Thioredoxin offers a binder a small, mixed surface. Exposed tryptophans and prolines lie beside the Cys-Gly-Pro-Cys motif with which the protein reduces disulfide bonds, while acidic side chains crowd one edge. A good partner has to cover the greasy, aromatic part without wasting the charged part, and it has to fit closely around a loop that leaves little room for error. The binder here is a nanobody, a single antibody domain that reaches its target mainly through three loops, CDR1, CDR2 and CDR3.

Target, thioredoxin: MTHVTRSDIPVLVDFWAPWCGPCQTMAPAFVQAASMLEPRVRLAKVNTEDEQQLAAQFGIRSIPTLVLFKNGREVARQSGAMGASEIVRWALSRA

Starting nanobody: QVQLQESGGGLVQPGGSLRLSCAASGSSISIYTVGWYRQAPGKQREQVATIGSGGMIYYADSVKGRFTISRDNAKNTVYLQMNSLKPEDTAVYYCNASLYIHGRQVSESWGQGTQVTVSS

Residues are numbered sequentially along each chain, not by an antibody scheme. On the target, the apolar part of the site includes Trp16, Pro18, Trp19, Pro22, Ile60 and Ile63; Glu49 and Asp50 supply negative charge, and Gln52 and Arg61 add polar groups. All structures and binding effects described here are computed; none is measured. The starting design is the first incumbent. The model does not place it on the target with confidence, so its contacts cannot be stated.

## Trial 1: Ser53 to Phe, Gly103 to Ala

The first trial makes two swaps in the binder: Ser53 to Phe in CDR2 and Gly103 to Ala in CDR3. One adds a large aromatic ring, the other a single methyl group. What the old residues touch is unknown. Predicted binding is essentially unchanged, and the incumbent stays. The new side chains have no reliable placement either, so the contacts offer no reason.

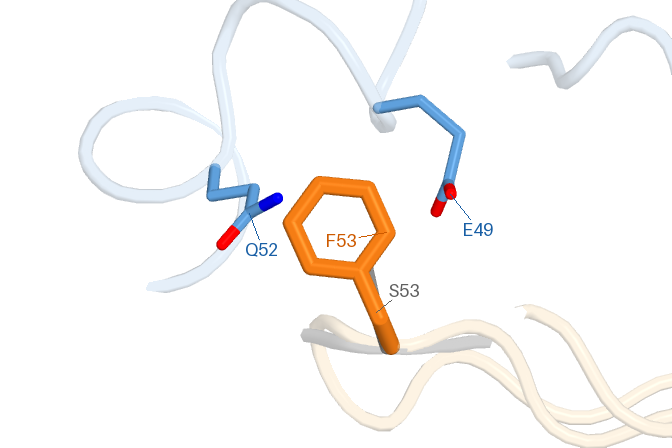
Ser53 to Phe near target residues Glu49 and Gln52, with the old side chain in gray, the new one in orange and the target's residues in blue. The close-ups each come from a single predicted structure, whose polar contacts are dashed; the description keeps to bonds found in a majority of the models.

## Trial 2: Gly52 to Arg, Ser53 to Val

Two neighbors in CDR2 change together: Gly52 to Arg, which brings length and positive charge, and Ser53 to Val, which trades a hydroxyl for a small apolar group. Neither original residue has a known contact. Predicted affinity is lower, so the incumbent is kept. The trial cannot say which swap is responsible, and no trustworthy contacts appear that could settle it.

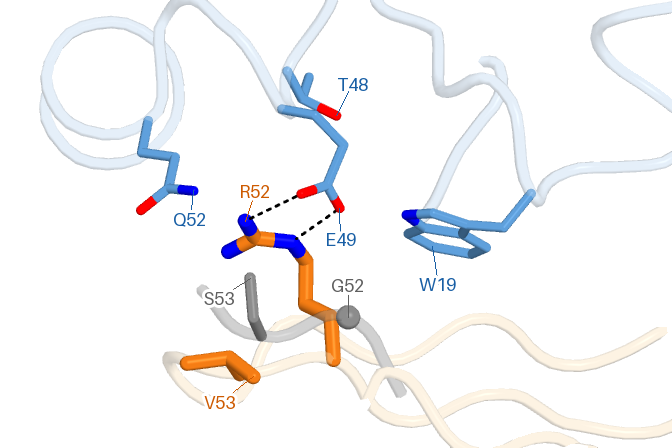
Gly52 to Arg and Ser53 to Val, drawn with target residues Trp19, Thr48, Glu49 and Gln52.

## Trial 3: Gly52 to Phe

Gly52 changes alone, to Phe. Glycine has no side chain to offer, so the swap puts a bulky aromatic ring where there was none. The model finds little difference: predicted binding is unchanged, and the incumbent remains. An aromatic group is therefore tolerated here in the calculation, but without a confident placement there is no telling what it meets.

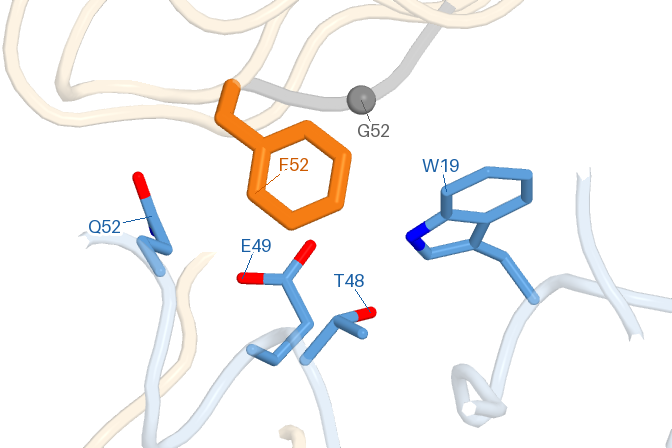
Gly52 to Phe, drawn with target residues Trp19, Thr48, Glu49 and Gln52.

## Trial 4: Tyr58 to Asn

Tyr58, at the end of CDR2, becomes Asn. The swap removes an aromatic ring and leaves a short, polar amide; the tyrosine's own contacts are not known. Predicted binding is reduced, and the design is not carried forward. With neither side chain reliably placed, the cause stays open.

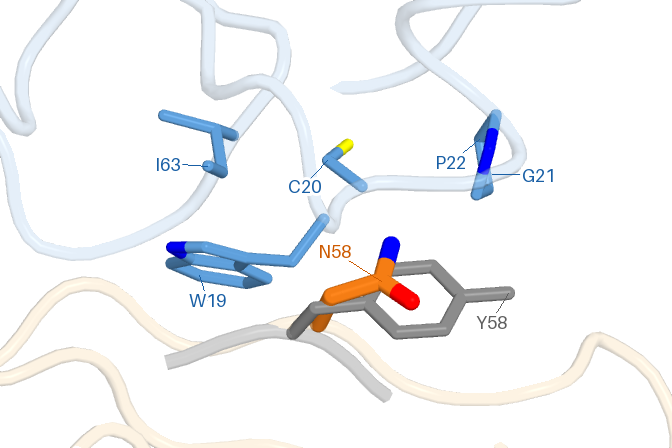
Tyr58 to Asn, drawn with target residues Trp19, Cys20, Gly21, Pro22 and Ile63.

## Trial 5: Tyr58 to Phe, Tyr100 to Asp

Here Tyr58 in CDR2 becomes Phe, losing only its hydroxyl, and Tyr100 in CDR3 becomes Asp, exchanging a ring for a negative charge. Neither tyrosine has an established contact. Together the swaps leave predicted affinity about where it was, and the incumbent stands. Two effects could be cancelling, or neither may matter in a complex this poorly defined.

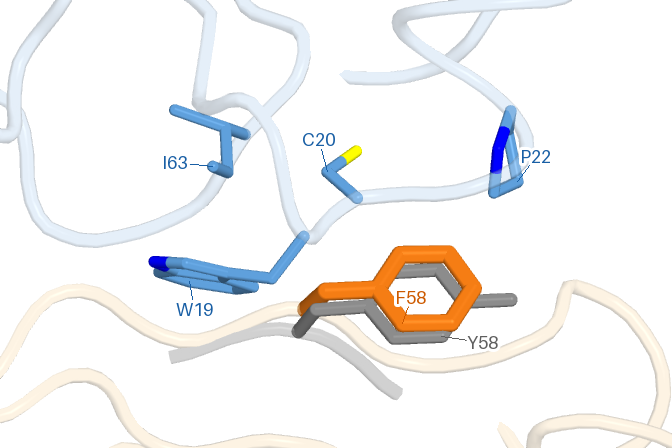
Tyr58 to Phe, drawn with target residues Trp19, Cys20, Pro22 and Ile63.

## Trial 6: Tyr58 to Arg

Tyr58 changes once more, this time alone and to Arg, a long and positively charged side chain. Its starting contacts are still unknown. Predicted affinity is lower, and the incumbent does not change. No confident contacts come with the arginine, so the result is recorded without an explanation.

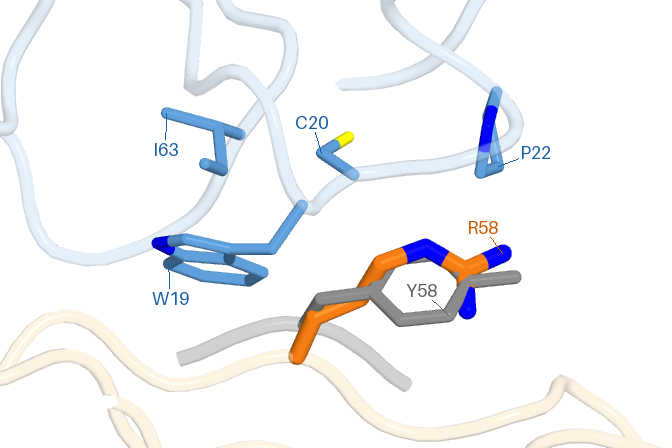
Tyr58 to Arg, drawn with target residues Trp19, Cys20, Pro22 and Ile63.

## Trial 7: Tyr100 to Trp

In CDR3, Tyr100 becomes Trp, a larger aromatic residue with more apolar surface. The tyrosine has no reliably modelled contact. Predicted binding is greatly improved, and this design becomes the incumbent. Trp100 now has a confident position against the target's Pro18 and Trp19. The likely reason is that its broad, apolar ring system suits this proline and tryptophan.

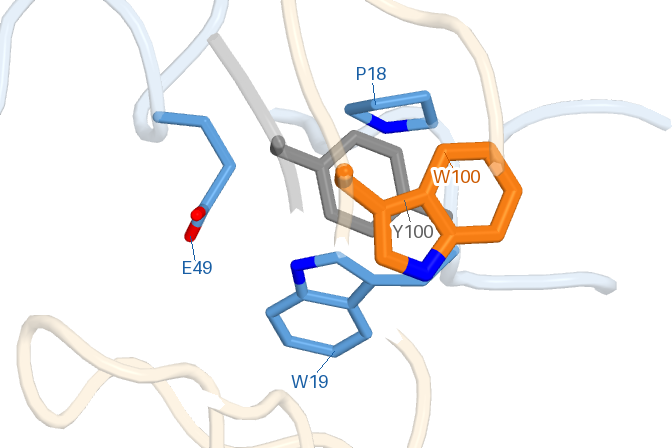
Tyr100 to Trp, drawn with target residues Pro18, Trp19 and Glu49.

## Trial 8: Thr33 to Ala

Thr33, in CDR1, rests against the target's Trp19. The swap to Ala removes its hydroxyl and a methyl group. Predicted affinity is higher, and the new design is carried forward. Ala33 keeps the contact with Trp19, while Ser53 in CDR2 gains hydrogen bonds to Glu49, one of them from its backbone, and another to Gln52. A smaller, less polar residue probably suits the tryptophan better and may let the neighboring loop settle.

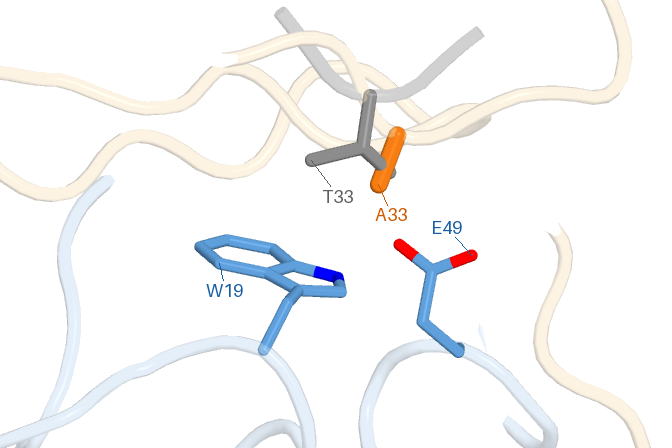
Thr33 to Ala, drawn with target residues Trp19 and Glu49.

## Trial 9: Gly54 to Tyr, Gly103 to Arg

Two glycines gain large side chains: Gly54 in CDR2 becomes Tyr, and Gly103 in CDR3 becomes Arg. Gly54 has only slight contact with Glu49 and Gln52, and Gly103 only grazes Pro18, Asn47 and Asp50. The pair improves predicted binding, and the design becomes the incumbent. Tyr54 lies against Gln52 and hydrogen-bonds to it; Arg103 reaches Trp16. His102 exchanges a backbone hydrogen bond to Asp50 for one from its side chain, while Ser53 loses its backbone bond to Glu49 and its bond to Gln52. The gain plausibly comes from added contact surface, but the two swaps cannot be separated.

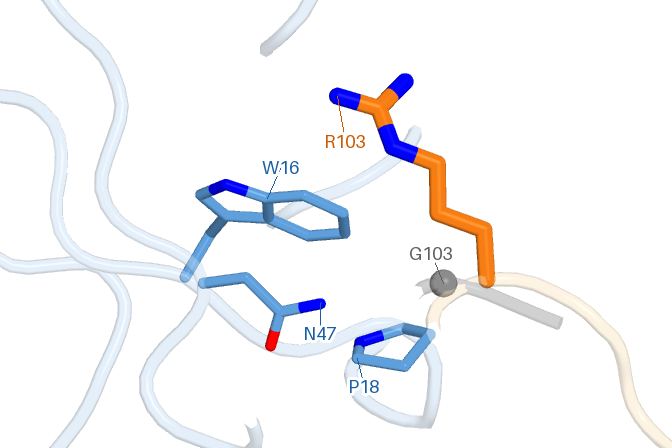
Gly103 to Arg, drawn with target residues Trp16, Pro18 and Asn47.

## Trial 10: Met56 to Val, Arg103 to Met

Met56, in CDR2, is the broadest contact in the incumbent, touching Trp19, Thr48, Ile60, Arg61, Ser62 and Ile63; it becomes Val. Arg103, against Trp16, becomes Met. Predicted affinity is far lower, and the incumbent stays. Val56 keeps only Thr48, Ser62 and Ile63, whereas Met103 still meets Trp16. Ser53 regains a backbone hydrogen bond to Glu49, and Tyr54 now touches Glu49 but loses its bond to Gln52. The shorter side chain at 56 and the lost positive charge at 103 are both candidate causes.

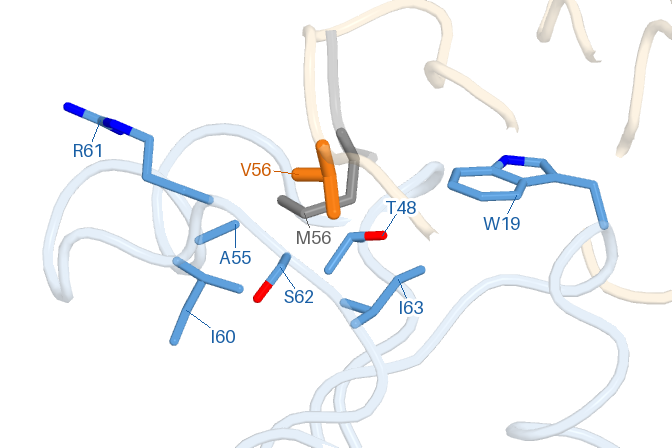
Met56 to Val, drawn with target residues Trp19, Thr48, Ala55, Ile60, Arg61, Ser62 and Ile63.

## Trial 11: Thr50 to Ser

Thr50, at the start of CDR2, sits against Trp19. Its swap to Ser removes one methyl group and keeps the hydroxyl. Predicted binding is unchanged, and the incumbent is retained. Ser50 meets the same tryptophan, which fits so small a change in size.

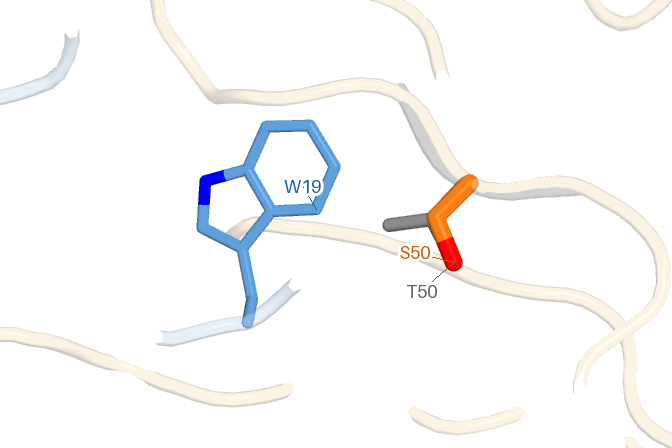
Thr50 to Ser, drawn with target residue Trp19.

## Trial 12: Ser53 to Arg

Ser53, in CDR2, makes only marginal contact with the target's Glu49. The swap to Arg adds reach and positive charge. Predicted affinity is higher, and the arginine is carried forward. Arg53 itself still only skims Glu49; His102 adds contact with Asp50, and Tyr54 gives up its hydrogen bond to Gln52. A likely reason is general attraction between the new positive charge and the acidic edge of the site, since direct contact hardly grows.

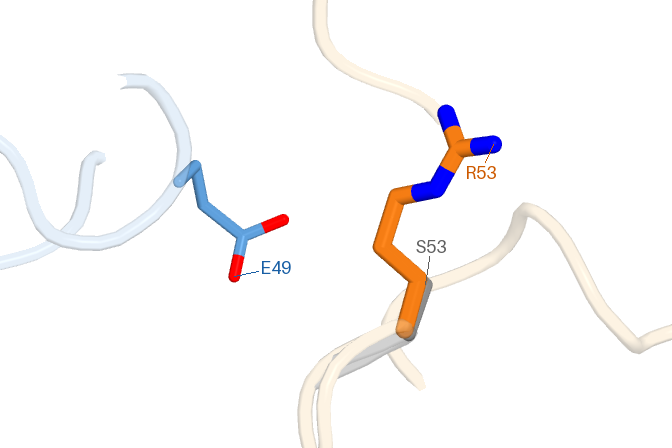
Ser53 to Arg, drawn with target residue Glu49.

## Trial 13: Tyr58 to Trp

Tyr58 now has a defined place, against Cys20 and Pro22 of the target. It becomes Trp, a still larger aromatic residue. Predicted binding is greatly reduced, and the incumbent holds. Trp58 touches the same two residues, but Gln47, in the binder's framework, loses its hydrogen bond to the backbone of Gly21. The extra bulk probably disturbs the close fit around this loop.

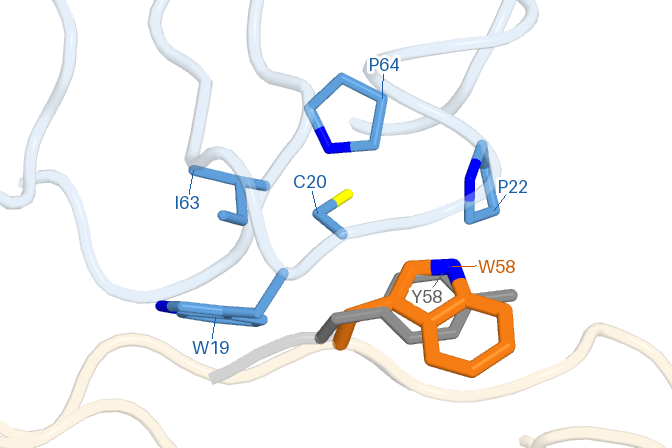
Tyr58 to Trp, drawn with target residues Trp19, Cys20, Pro22, Ile63 and Pro64.

## Trial 14: Thr50 to Ser, Tyr58 to Ala

This trial pairs Thr50 to Ser with Tyr58 to Ala, both in CDR2. Thr50 lies against Trp19, and Tyr58 against Cys20 and Pro22. The pair raises predicted affinity, and the design becomes the incumbent. Ser50 keeps Trp19, while Ala58 meets Cys20 and Ile63 in place of Cys20 and Pro22. Because the serine swap alone made no difference in trial 11, the small residue at 58 is the likelier source of the gain, though a joint effect is possible.

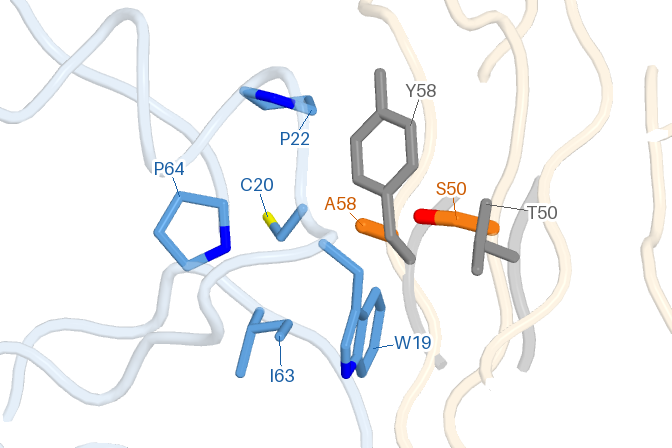
Thr50 to Ser and Tyr58 to Ala, drawn with target residues Trp19, Cys20, Pro22, Ile63 and Pro64.

## Trial 15: Gly52 to Ala, Tyr54 to Arg

In CDR2, Gly52 becomes Ala and Tyr54 becomes Arg. Gly52 lightly touches Trp19 and Glu49; Tyr54 lies against Gln52. Predicted binding is reduced, and the incumbent stays. Yet contacts increase: Ala52 rests on Trp19, Arg54 both touches and hydrogen-bonds to Gln52, and Gln47 meets Gly21. The contacts do not explain the loss, nor does the trial show which swap causes it.

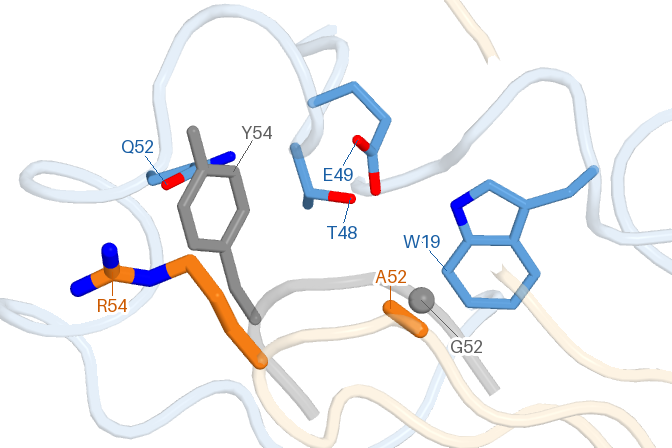
Gly52 to Ala and Tyr54 to Arg, drawn with target residues Trp19, Thr48, Glu49 and Gln52.

## Trial 16: Ser50 to Thr, Met56 to Ile

Ser50, against Trp19, returns to Thr, and Met56, with its six target contacts, becomes Ile. Predicted affinity is about the same, so the incumbent is kept. Thr50 holds Trp19; Ile56 keeps Thr48, Ser62 and Ile63 but loses Trp19, Ile60 and Arg61. Val56 lost the same three in trial 10, so that loss alone seems unlikely to account for the steep fall there.

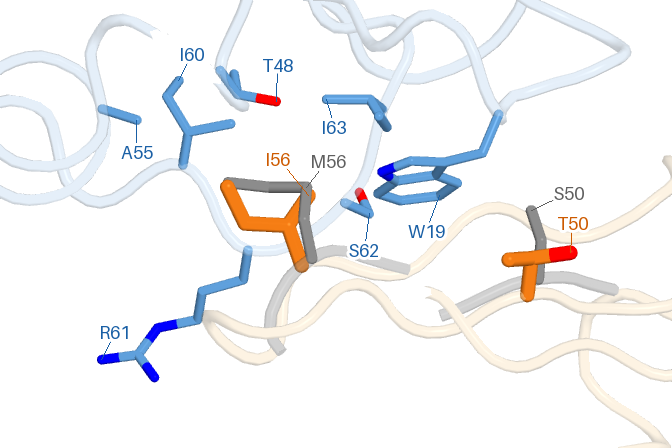
Ser50 to Thr and Met56 to Ile, drawn with target residues Trp19, Thr48, Ala55, Ile60, Arg61, Ser62 and Ile63.

## Trial 17: Ala58 to Tyr, Ser98 to Tyr

Ala58, against Cys20 and Ile63, goes back to Tyr, and Ser98 in CDR3, which just reaches Trp19, also becomes Tyr. Predicted affinity is lower, and the incumbent remains. Tyr58 meets Cys20 and Pro22, and Tyr98 covers Pro18 and Trp19. Trp100 leaves Trp19 for Glu49 and a hydrogen bond to Asp50; Arg103 gains a backbone hydrogen bond to Asp50, and His102 loses its contacts there. The added bulk probably displaces CDR3 contacts, though the two swaps are not separated.

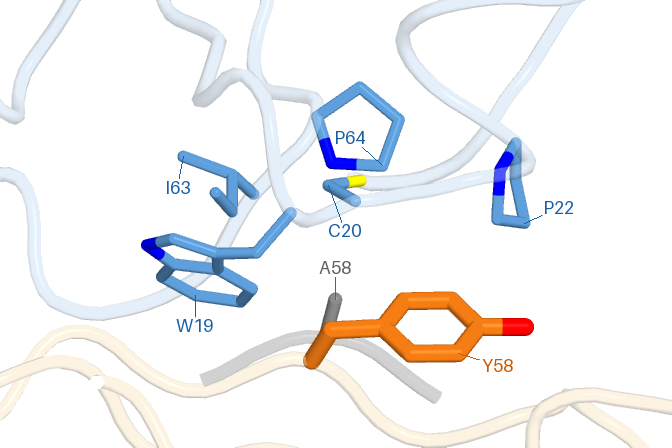
Ala58 to Tyr, drawn with target residues Trp19, Cys20, Pro22, Ile63 and Pro64.

## Trial 18: Tyr54 to Trp, Ala58 to Val

Tyr54, against Gln52, becomes Trp, and Ala58, against Cys20 and Ile63, becomes Val. Predicted binding is unchanged, and so is the incumbent. Trp54 touches Glu49 and Gln52 and hydrogen-bonds to the backbone of Glu49. Val58 meets Trp19, Cys20 and Pro22, while Met56 trades Ser62 for Ala55. The extra contacts bring no predicted gain; both swaps are modest in character, one aromatic for another and one small apolar residue for another.

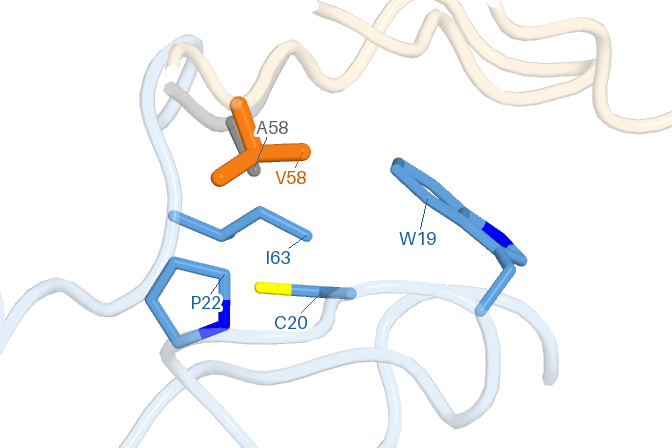
Ala58 to Val, drawn with target residues Trp19, Cys20, Pro22 and Ile63.

## Trial 19: Ala58 to Thr

Ala58, still resting on Cys20 and Ile63, becomes Thr, slightly larger and able to hydrogen-bond. The change leaves predicted affinity level, and the incumbent is not replaced. Thr58 keeps both contacts, adds Trp19 and hydrogen-bonds to the backbone of Ile63. Tyr54 also touches Glu49, and Met56 loses Ser62. The new bond may be offset by the cost of burying a polar group.

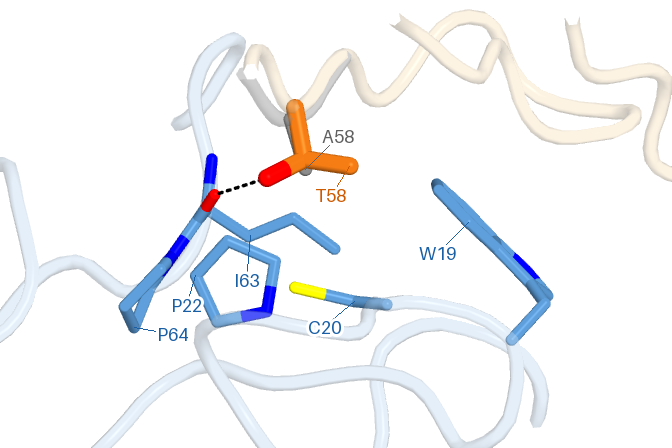
Ala58 to Thr, drawn with target residues Trp19, Cys20, Pro22, Ile63 and Pro64.

## The final design

The best design overall is the one from trial 14. It differs from the start by Ala33, Ser50, Arg53, Tyr54, Ala58, Trp100 and Arg103. Its predicted affinity is far higher than the starting design's, and its interface is modelled with confidence.

Final nanobody: QVQLQESGGGLVQPGGSLRLSCAASGSSISIYAVGWYRQAPGKQREQVASIGRYGMIAYADSVKGRFTISRDNAKNTVYLQMNSLKPEDTAVYYCNASLWIHRRQVSESWGQGTQVTVSS

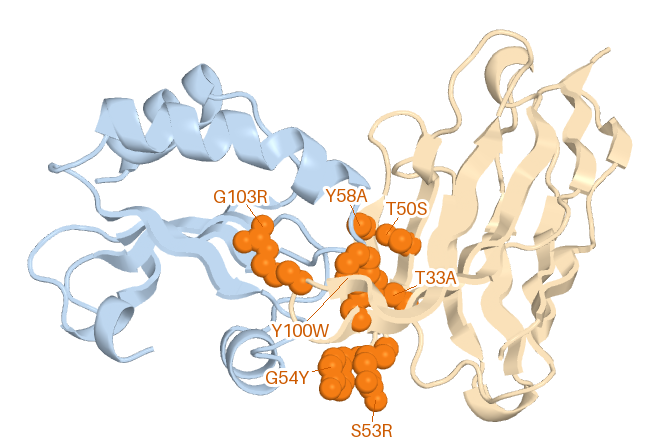
The whole final complex, with the target in pale blue, the binder in pale orange and the side chains that differ from the start as orange spheres.

## What this target wants from a binder

The predictions favor a large aromatic residue at binder position 100, where Trp covers Pro18 and Trp19; this single swap brings the first confident placement. Around Trp19 they favor small residues: Ala at 33, and Ser or Thr at 50, which look interchangeable. Position 56 suits a medium-sized apolar side chain. Met makes the widest contact and Ile appears tolerated, while Val is doubtful because it was tried only alongside the loss of Arg103.

Position 58 is best kept small in the placed complex. Ala, Val and Thr come out level, although Val was tested with a second swap; Trp is clearly unfavorable, and Tyr fares worse in company with Tyr98. Toward the acidic edge, Arg53 helps on its own, and Arg103 helps in a pair with Tyr54. An aromatic residue at 54 looks suitable, and replacing it with Arg is not supported, though Gly52 changed in the same trial.

Gln47, Ile57 and His102 also belong to the final interface. Gln47 hydrogen-bonds to the backbone of Trp19 and Gly21, Ile57 pairs backbone to backbone with Arg61 and Ile63, and His102 holds Asp50. None of them was varied, so the predictions favor leaving them alone without showing how much each matters. The main things to avoid are bulk near Cys20 and Pro22 and crowding beside Trp100. More contacts do not by themselves mean stronger predicted binding.